# Fitting a minibinder to a CREG-like beta-barrel

The target is a CREG-like beta-barrel domain-containing protein from Pseudoalteromonas, and the sequence used here may cover just one domain of it.

Target sequence: MRDQALIEAKNQLHSSSVAVLSTHSQTLVGYPFGSTVQFVCNDDNNVYLFISDIAQHAKNLTANSALSLTVFNQTSDDDPQTARLTLVGDATKLTKIQSAPYLNAFVEKYPTAQEYMTLKDFNMWRISIVRARFIAGFGKIFWLEKNEWYTQTQLAQFDSTAD

The starting binder has 80 residues: MEVLIFIPVDEGYDEEEAKLYIERVSKFLKKNYGLDIFKKGDLSLVWVPDEKYDEVIEKLKKVSNDFEKERNEYFKKENQ

The predicted pose of the binder on its target:
Amino acid sequence: MRDQALIEAKNQLHSSSVAVLSTHSQTLVGYPFGSTVQFVCNDDNNVYLFISDIAQHAKNLTANSALSLTVFNQTSDDDPQTARLTLVGDATKLTKIQSAPYLNAFVEKYPTAQEYMTLKDFNMWRISIVRARFIAGFGKIFWLEKNEWYTQTQLAQFDSTAD
Amino acid sequence: MEVLIFIPVDEGYDEEEAKLYIERVSKFLKKNYGLDIFKKGDLSLVWVPDEKYDEVIEKLKKVSNDFEKERNEYFKKENQ
Repeated sequence: MRDQALIEAKNQLHSSSVAVLSTHSQTLVGYPFGSTVQFVCNDDNNVYLFISDIAQHAKNLTANSALSLTVFNQTSDDDPQTARLTLVGDATKLTKIQSAPYLNAFVEKYPTAQEYMTLKDFNMWRISIVRARFIAGFGKIFWLEKNEWYTQTQLAQFDSTAD
Repeated sequence: MEVLIFIPVDEGYDEEEAKLYIERVSKFLKKNYGLDIFKKGDLSLVWVPDEKYDEVIEKLKKVSNDFEKERNEYFKKENQ
């Protein structure tokens, strides 16, 4: 049951394109700020965004890295029986050098990003997962922990320098 | 050398708010740096001297925050 939920959650993440990003508003302090974002996921089990430094969600993440990302099933957005995935995590802005492989993946998933991939103010952000909540169906709710989401090798890398 | 940047508009702004915001940014860039926003498709873009990039980005973040704070105050008064 739990192992299947983890597989389904990761499958939903890999097959989805749009999510709602929740960040800490810097202009209306104490309130969350919701925005839609495109994302890619990678074999490292992290999630990557490509957003402008000037956008509200990027300014919010610069001030407070904590976020949630609500991932929708694109075929049934308004169906309450559709699986729901919420990622809770922290965002880190990558350097341009660090970004290259993830930007290539982003443009492959979203070809229109070729129009803005060279814009200076757009940067890749890595989301590291703290916990994930997966609703597999009515009454089937799973909290997937960090040590389930990442492999043992990946967890070791978080605790030490890069291998 | 110049770099190209995008001026994002918050997805929560309606068409009129978006126009007002871009107008505010345009006036700011013209007055303070002599820079002009242009359109390419749906994108609002501006060429910025490379050596001024960091300064311009920080100033644009402030312009964006100021506009949003004014918008927040406007809605507050409308609900009272």

The site takes in the target's T27 loop, strand residues S35 and T36, the stretch from S52 to K59, and the segment from L119 to F122. The binder meets it mainly with its first strand, the following loop and its second helix.

Each round makes one swap in the binder and compares it with the reference, the best design so far. All structures and outcomes here are computed predictions, untested by experiment.

## Helix 2 and strand 1

Problem: In the computational model, does K61Y tighten or loosen the complex with the target?

Solution: It loosens the modelled complex a great deal. The binder's K61, on helix 2, rests against the target's D53 and K59, whereas the tyrosine variant cannot be placed reliably. A flexible, positive side chain plausibly suits the acidic D53 better than a bulky ring does. K61 stays.

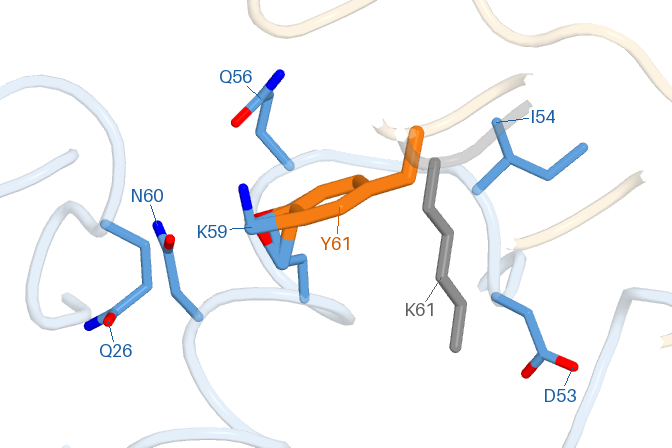
K61Y near the target's D53 and K59, with the old side chain gray, the new one orange and target residues blue. Each close-up shows one of several predicted models, with close polar atoms joined by dashes; only those that persist from model to model count as bonds in the text.

Problem: Say we engineer F6W into the binder. Gain, loss, or no real change in predicted binding?

Solution: A predicted loss. On strand 1, F6 lies against the target's L119 and F122 and makes a backbone hydrogen bond with D121. Tryptophan keeps all this and also reaches the target's S52. The extra contact does not pay, perhaps because the larger ring crowds the spot, and the swap is dropped.

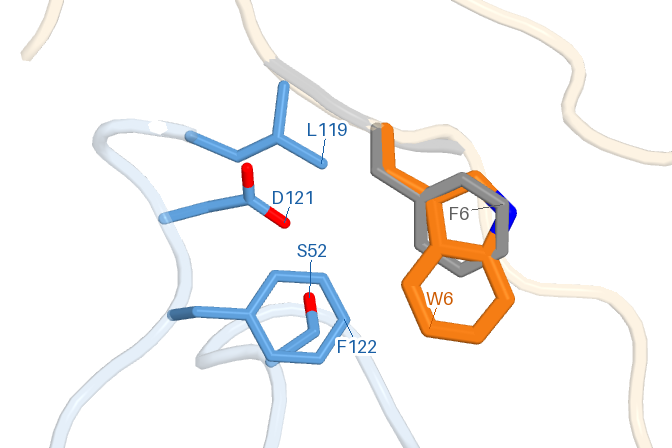
F6W with the target's S52, L119, D121 and F122.

Problem: What happens to predicted binding in the N65T variant?

Solution: It likely goes up. N65, on helix 2, touches the target's T27 and K59 and hydrogen-bonds to K59. Threonine gives up the packing against K59 but keeps the bond and the T27 contact. A compact hydroxyl may serve the lysine just as well in less space, though the contacts alone do not explain the gain. The N65T design becomes the reference.

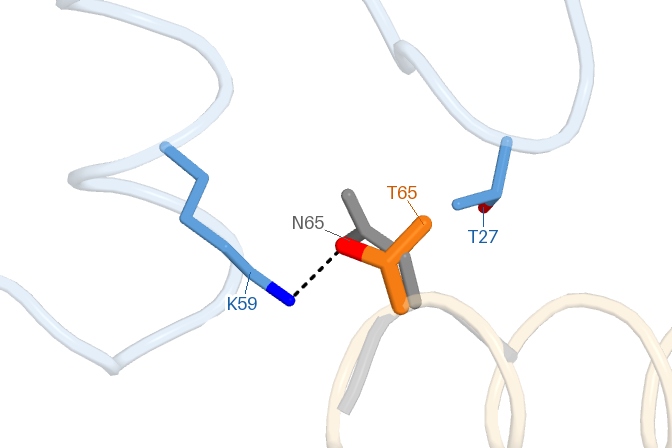
N65T beside the target's T27 and K59.

Problem: Would L4I make the binder better in the model?

Solution: Probably not; it looks unchanged. Either residue sits against the target's L119 and pairs backbone to backbone with K120, a strand interaction that needs no particular side chain. Elsewhere, the binder's T65 and N72 lose hold of the target's T27 at no evident cost. The reference keeps L4.

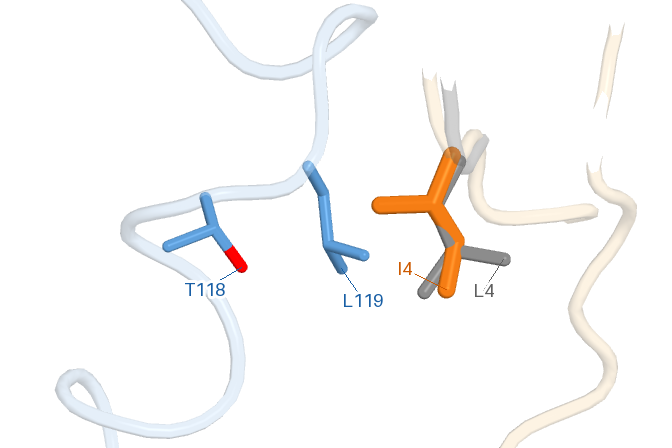
L4I next to the target's T118 and L119.

## Around the target's Q56, K59 and K120

Problem: How would S64R change the modelled interaction with the target?

Solution: It is predicted to weaken it severely. The small S64 on helix 2 hydrogen-bonds to the target's K59, and with arginine the model finds no convincing arrangement of the complex. A long, positive side chain probably both crowds and repels that lysine. S64 remains.

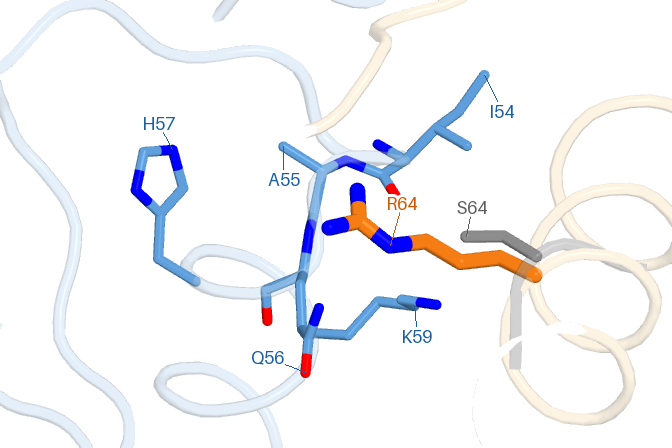
S64R laid onto the earlier design's pose, near the target's I54, Q56, H57 and K59.

Problem: Is the D10E variant predicted to strengthen or weaken binding to the target?

Solution: Predicted to strengthen it. D10, in the binder's loop, hydrogen-bonds to the target's Q56. Glutamate, one carbon longer, bonds to the backbone of Q56 and also lies against that residue. The extra reach seems to give a better fit with the same charge, even as the binder's T65 and N72 lose their T27 contacts. D10E joins N65T in the reference.

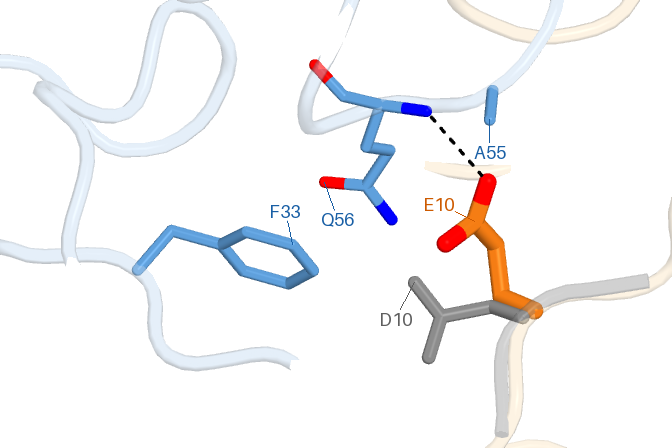
D10E with the target's F33, A55 and Q56.

Problem: In the model, does Y53F tighten or loosen the complex?

Solution: Neither; the predicted complex is about as tight as before. The binder's Y53, on helix 2, leans on the target's K120 and hydrogen-bonds to its backbone. Phenylalanine lacks the hydroxyl and loses the bond but keeps the packing, which suggests the hydroxyl adds little. Y53 is retained.

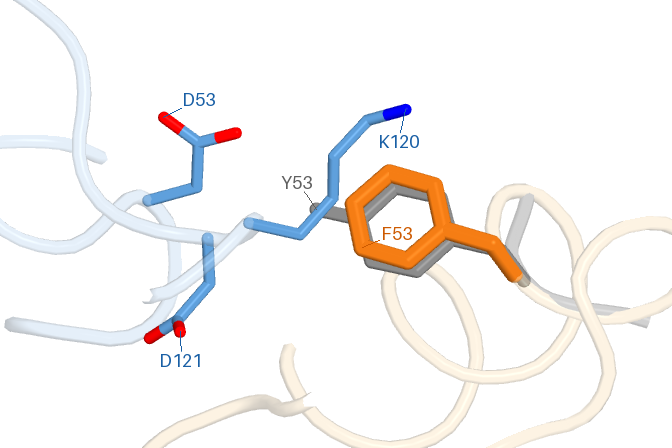
Binder swap Y53F near the target's D53, K120 and D121.

Problem: Say we put E68L into the binder. Does the model expect a gain, a loss, or no real change?

Solution: An expected loss. E68, farther along helix 2, touches the target's T27 and Q56 and hydrogen-bonds to Q56. Leucine still touches both but cannot make the bond. These polar neighbours appear to prefer a polar partner, and the swap is set aside.

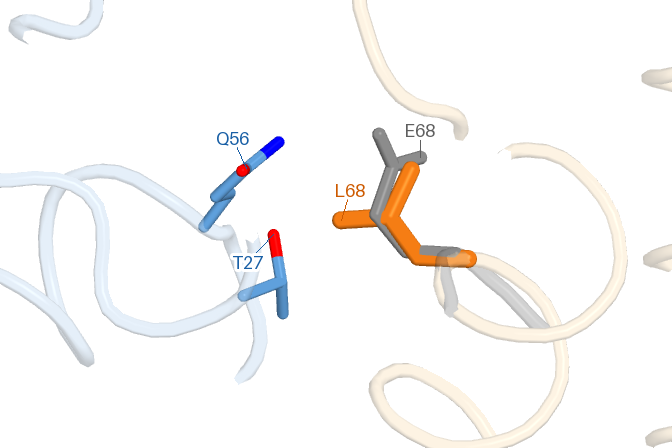
E68L beside the target's T27 and Q56.

## The binder's loop and the helix face

Problem: What happens to modelled binding in the E11D variant?

Solution: It likely goes down. The loop residue E11 lies against the target's S35 and T36, hydrogen-bonding to both the backbone and side chain of T36. Aspartate only grazes T36. Since the charge is the same, the likely trouble is that the shorter side chain falls short of its partners. E11 stays.

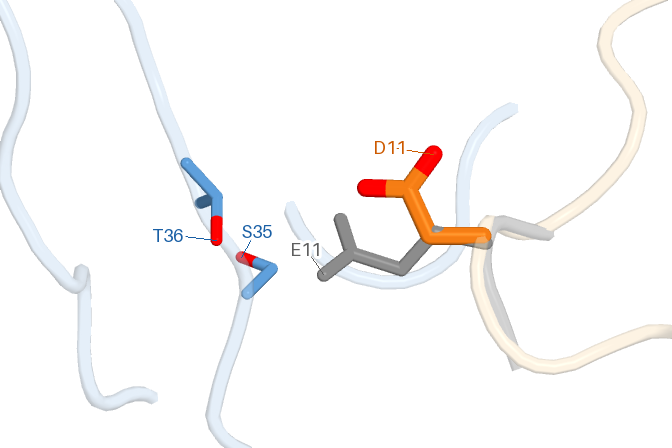
E11D with the target's S35 and T36.

Problem: Would E68A improve the binder's predicted fit?

Solution: Probably not; it looks worse. Alanine on this turn of helix 2 still touches the target's T27, but loses the glutamate's packing and hydrogen bond with Q56. Together with the leucine result, this points to a need for both length and polarity. The reference keeps E68.

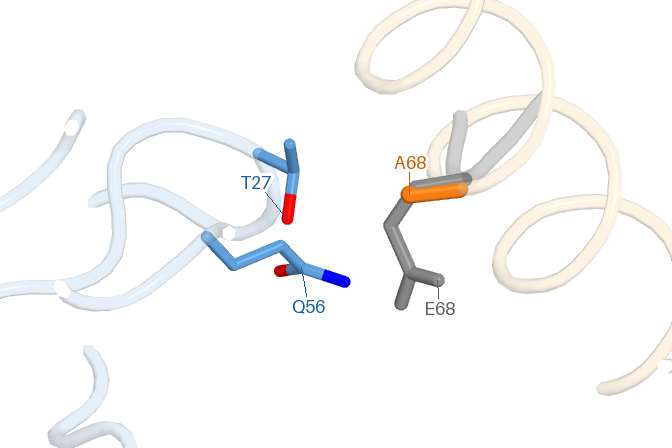
E68A near the target's T27 and Q56.

Problem: How would L60K change the computed interaction with the target?

Solution: It is expected to weaken it drastically. L60, on helix 2, makes a hydrophobic contact with the target's I54, which the binder's P8 and I57 also touch. The lysine variant has no dependable placement on the target. Pushing a charge into this greasy cluster is probably costly, and L60 remains.

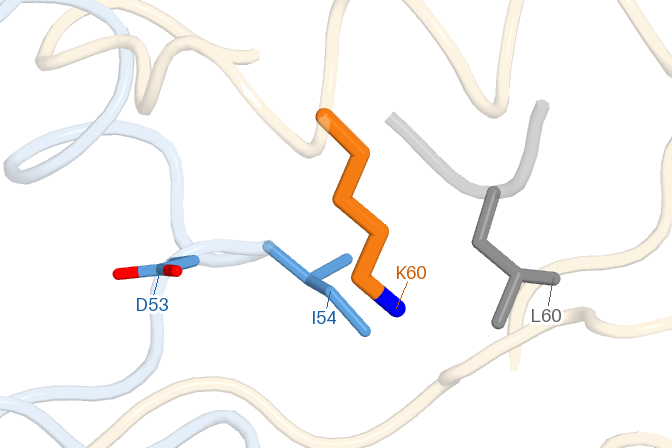
L60K laid onto the earlier design's pose, beside the target's D53 and I54.

## Along the target's D121, Q56, D53 and T36

Problem: Is the F6S variant predicted to strengthen or weaken binding?

Solution: Predicted to strengthen it. Serine on strand 1 gives up the ring's contacts with the target's L119 and F122, and the binder's P8 comes away from the target's A55. The backbone hydrogen bond to D121 survives, and the serine side chain now bonds to D121 too. A small hydrogen-bond donor apparently suits this spot better than a ring does. F6S enters the reference alongside D10E and N65T.

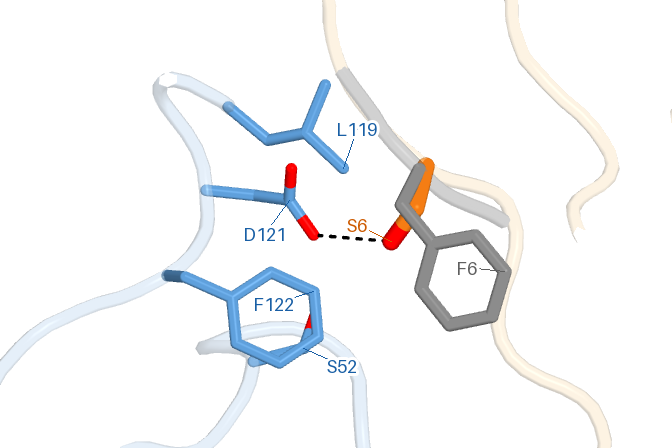
F6S with the target's S52, L119, D121 and F122.

Problem: In the computational model, does E10K tighten or loosen the complex?

Solution: It loosens the modelled complex sharply. The loop's E10 rests on the target's Q56 and bonds to its backbone, while the lysine variant yields no trustworthy structure of the complex. A carboxylate can accept a hydrogen bond from a backbone NH and lysine cannot, which may account for the result. E10 is kept.

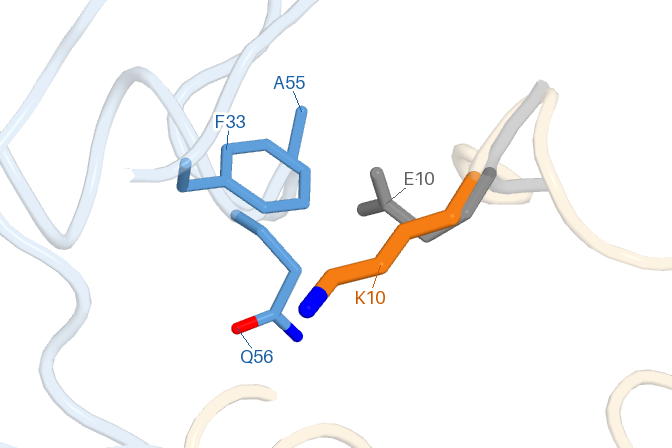
E10K laid onto the earlier design's pose, near the target's F33, A55 and Q56.

Problem: Say we engineer S6H into the binder. Gain, loss, or no real change in computed binding?

Solution: A large predicted loss. Histidine restores strand 1's packing against the target's L119 and F122 and keeps the backbone bond to D121, but loses serine's side-chain bond. The binder's P8 regains the target's A55, while N72 loses a hydrogen bond to T27. Phenylalanine, tryptophan and histidine all trail serine, suggesting that small size and the D121 bond outweigh ring packing. S6 stays.

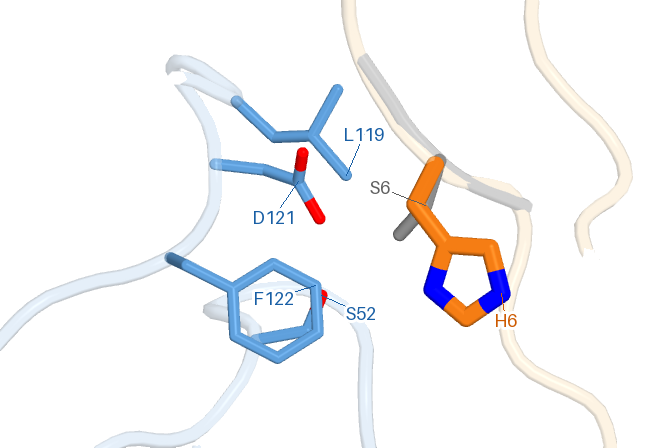
S6H beside the target's S52, L119, D121 and F122.

Problem: What happens to predicted binding in the K61E variant?

Solution: It likely drops steeply. Glutamate still touches the target's K59, but loses the lysine's contact with D53 and its backbone hydrogen bond with K59. Along helix 2, L60 leaves the target's I54, and T65 and N72 lose their bonds to K59 and T27 respectively, although the loop's P8 picks up A55. Repulsion from D53 may be shifting the helix. As with tyrosine, the positive charge is gone, and the reference keeps K61.

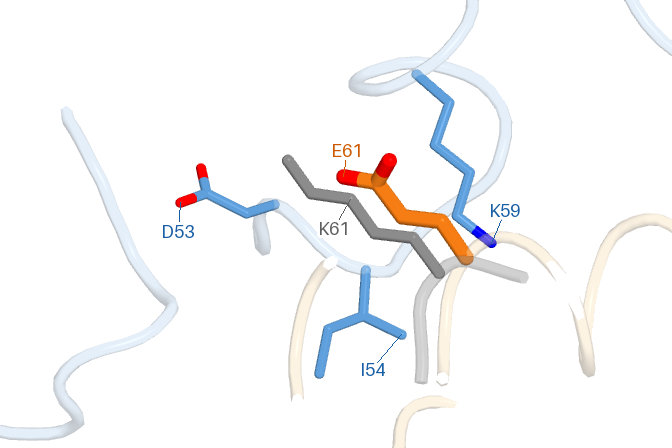
K61E with the target's D53, I54 and K59.

Problem: Would E11L make the binder better, going by the prediction?

Solution: Probably not; it looks worse. Leucine in this loop position scarcely meets the target's T36, losing glutamate's hydrogen bonds there and its contact with S35. Aspartate has the charge without the length, and leucine has no polar tip, so the position seems to need both reach and an acceptor. E11 remains.

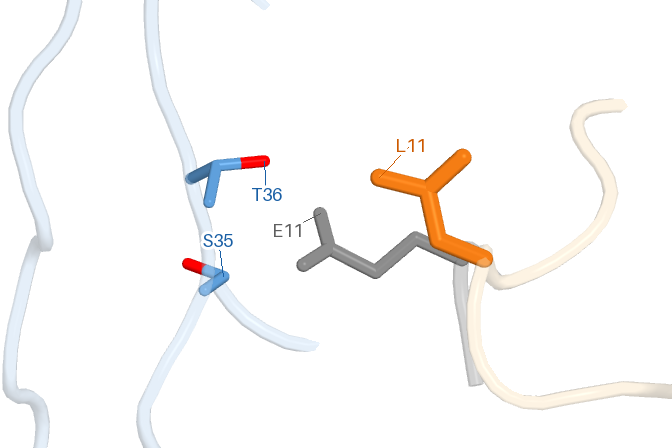
E11L next to the target's S35 and T36.

## The whole interface

The best design carries F6S, D10E and N65T. It is predicted to bind far better than the starting design, and the model places its interface with confidence.

Final sequence: MEVLISIPVEEGYDEEEAKLYIERVSKFLKKNYGLDIFKKGDLSLVWVPDEKYDEVIEKLKKVSTDFEKERNEYFKKENQ

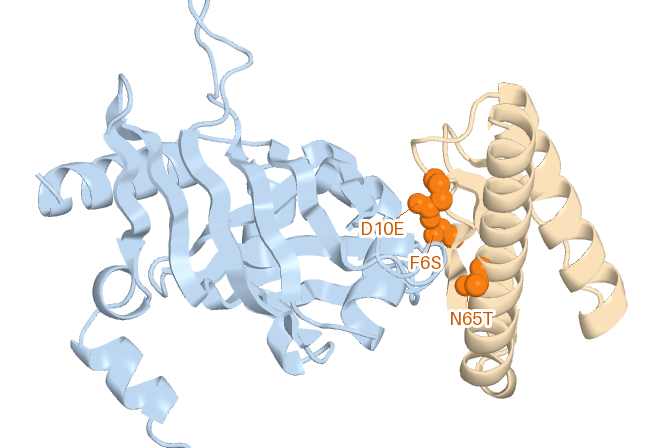
The whole final complex, with the target pale blue, the binder pale orange and side chains that differ from the start shown as orange spheres.

On the binder's first strand, the predictions favor backbone pairing with the target's K120, with leucine or isoleucine at position 4 against L119. At position 6 they favor a small serine that bonds to D121 over any ring tried. In the loop, they favor glutamate at both 10 and 11, long enough to reach the target's Q56 backbone and T36.

On helix 2, they favor hydrophobic L60 against the target's I54, positive K61 beside D53, small polar S64 and T65 facing K59, and long, polar E68 by T27 and Q56, although its hydrogen bond to Q56 is absent from the final model. Tyrosine and phenylalanine do about equally well at binder position 53.

The computed results argue most strongly against a positive charge at binder positions 10, 60 or 64, tyrosine or glutamate at 61, and histidine at 6. They also discourage shortening the glutamates at 11 and 68 or making them hydrophobic.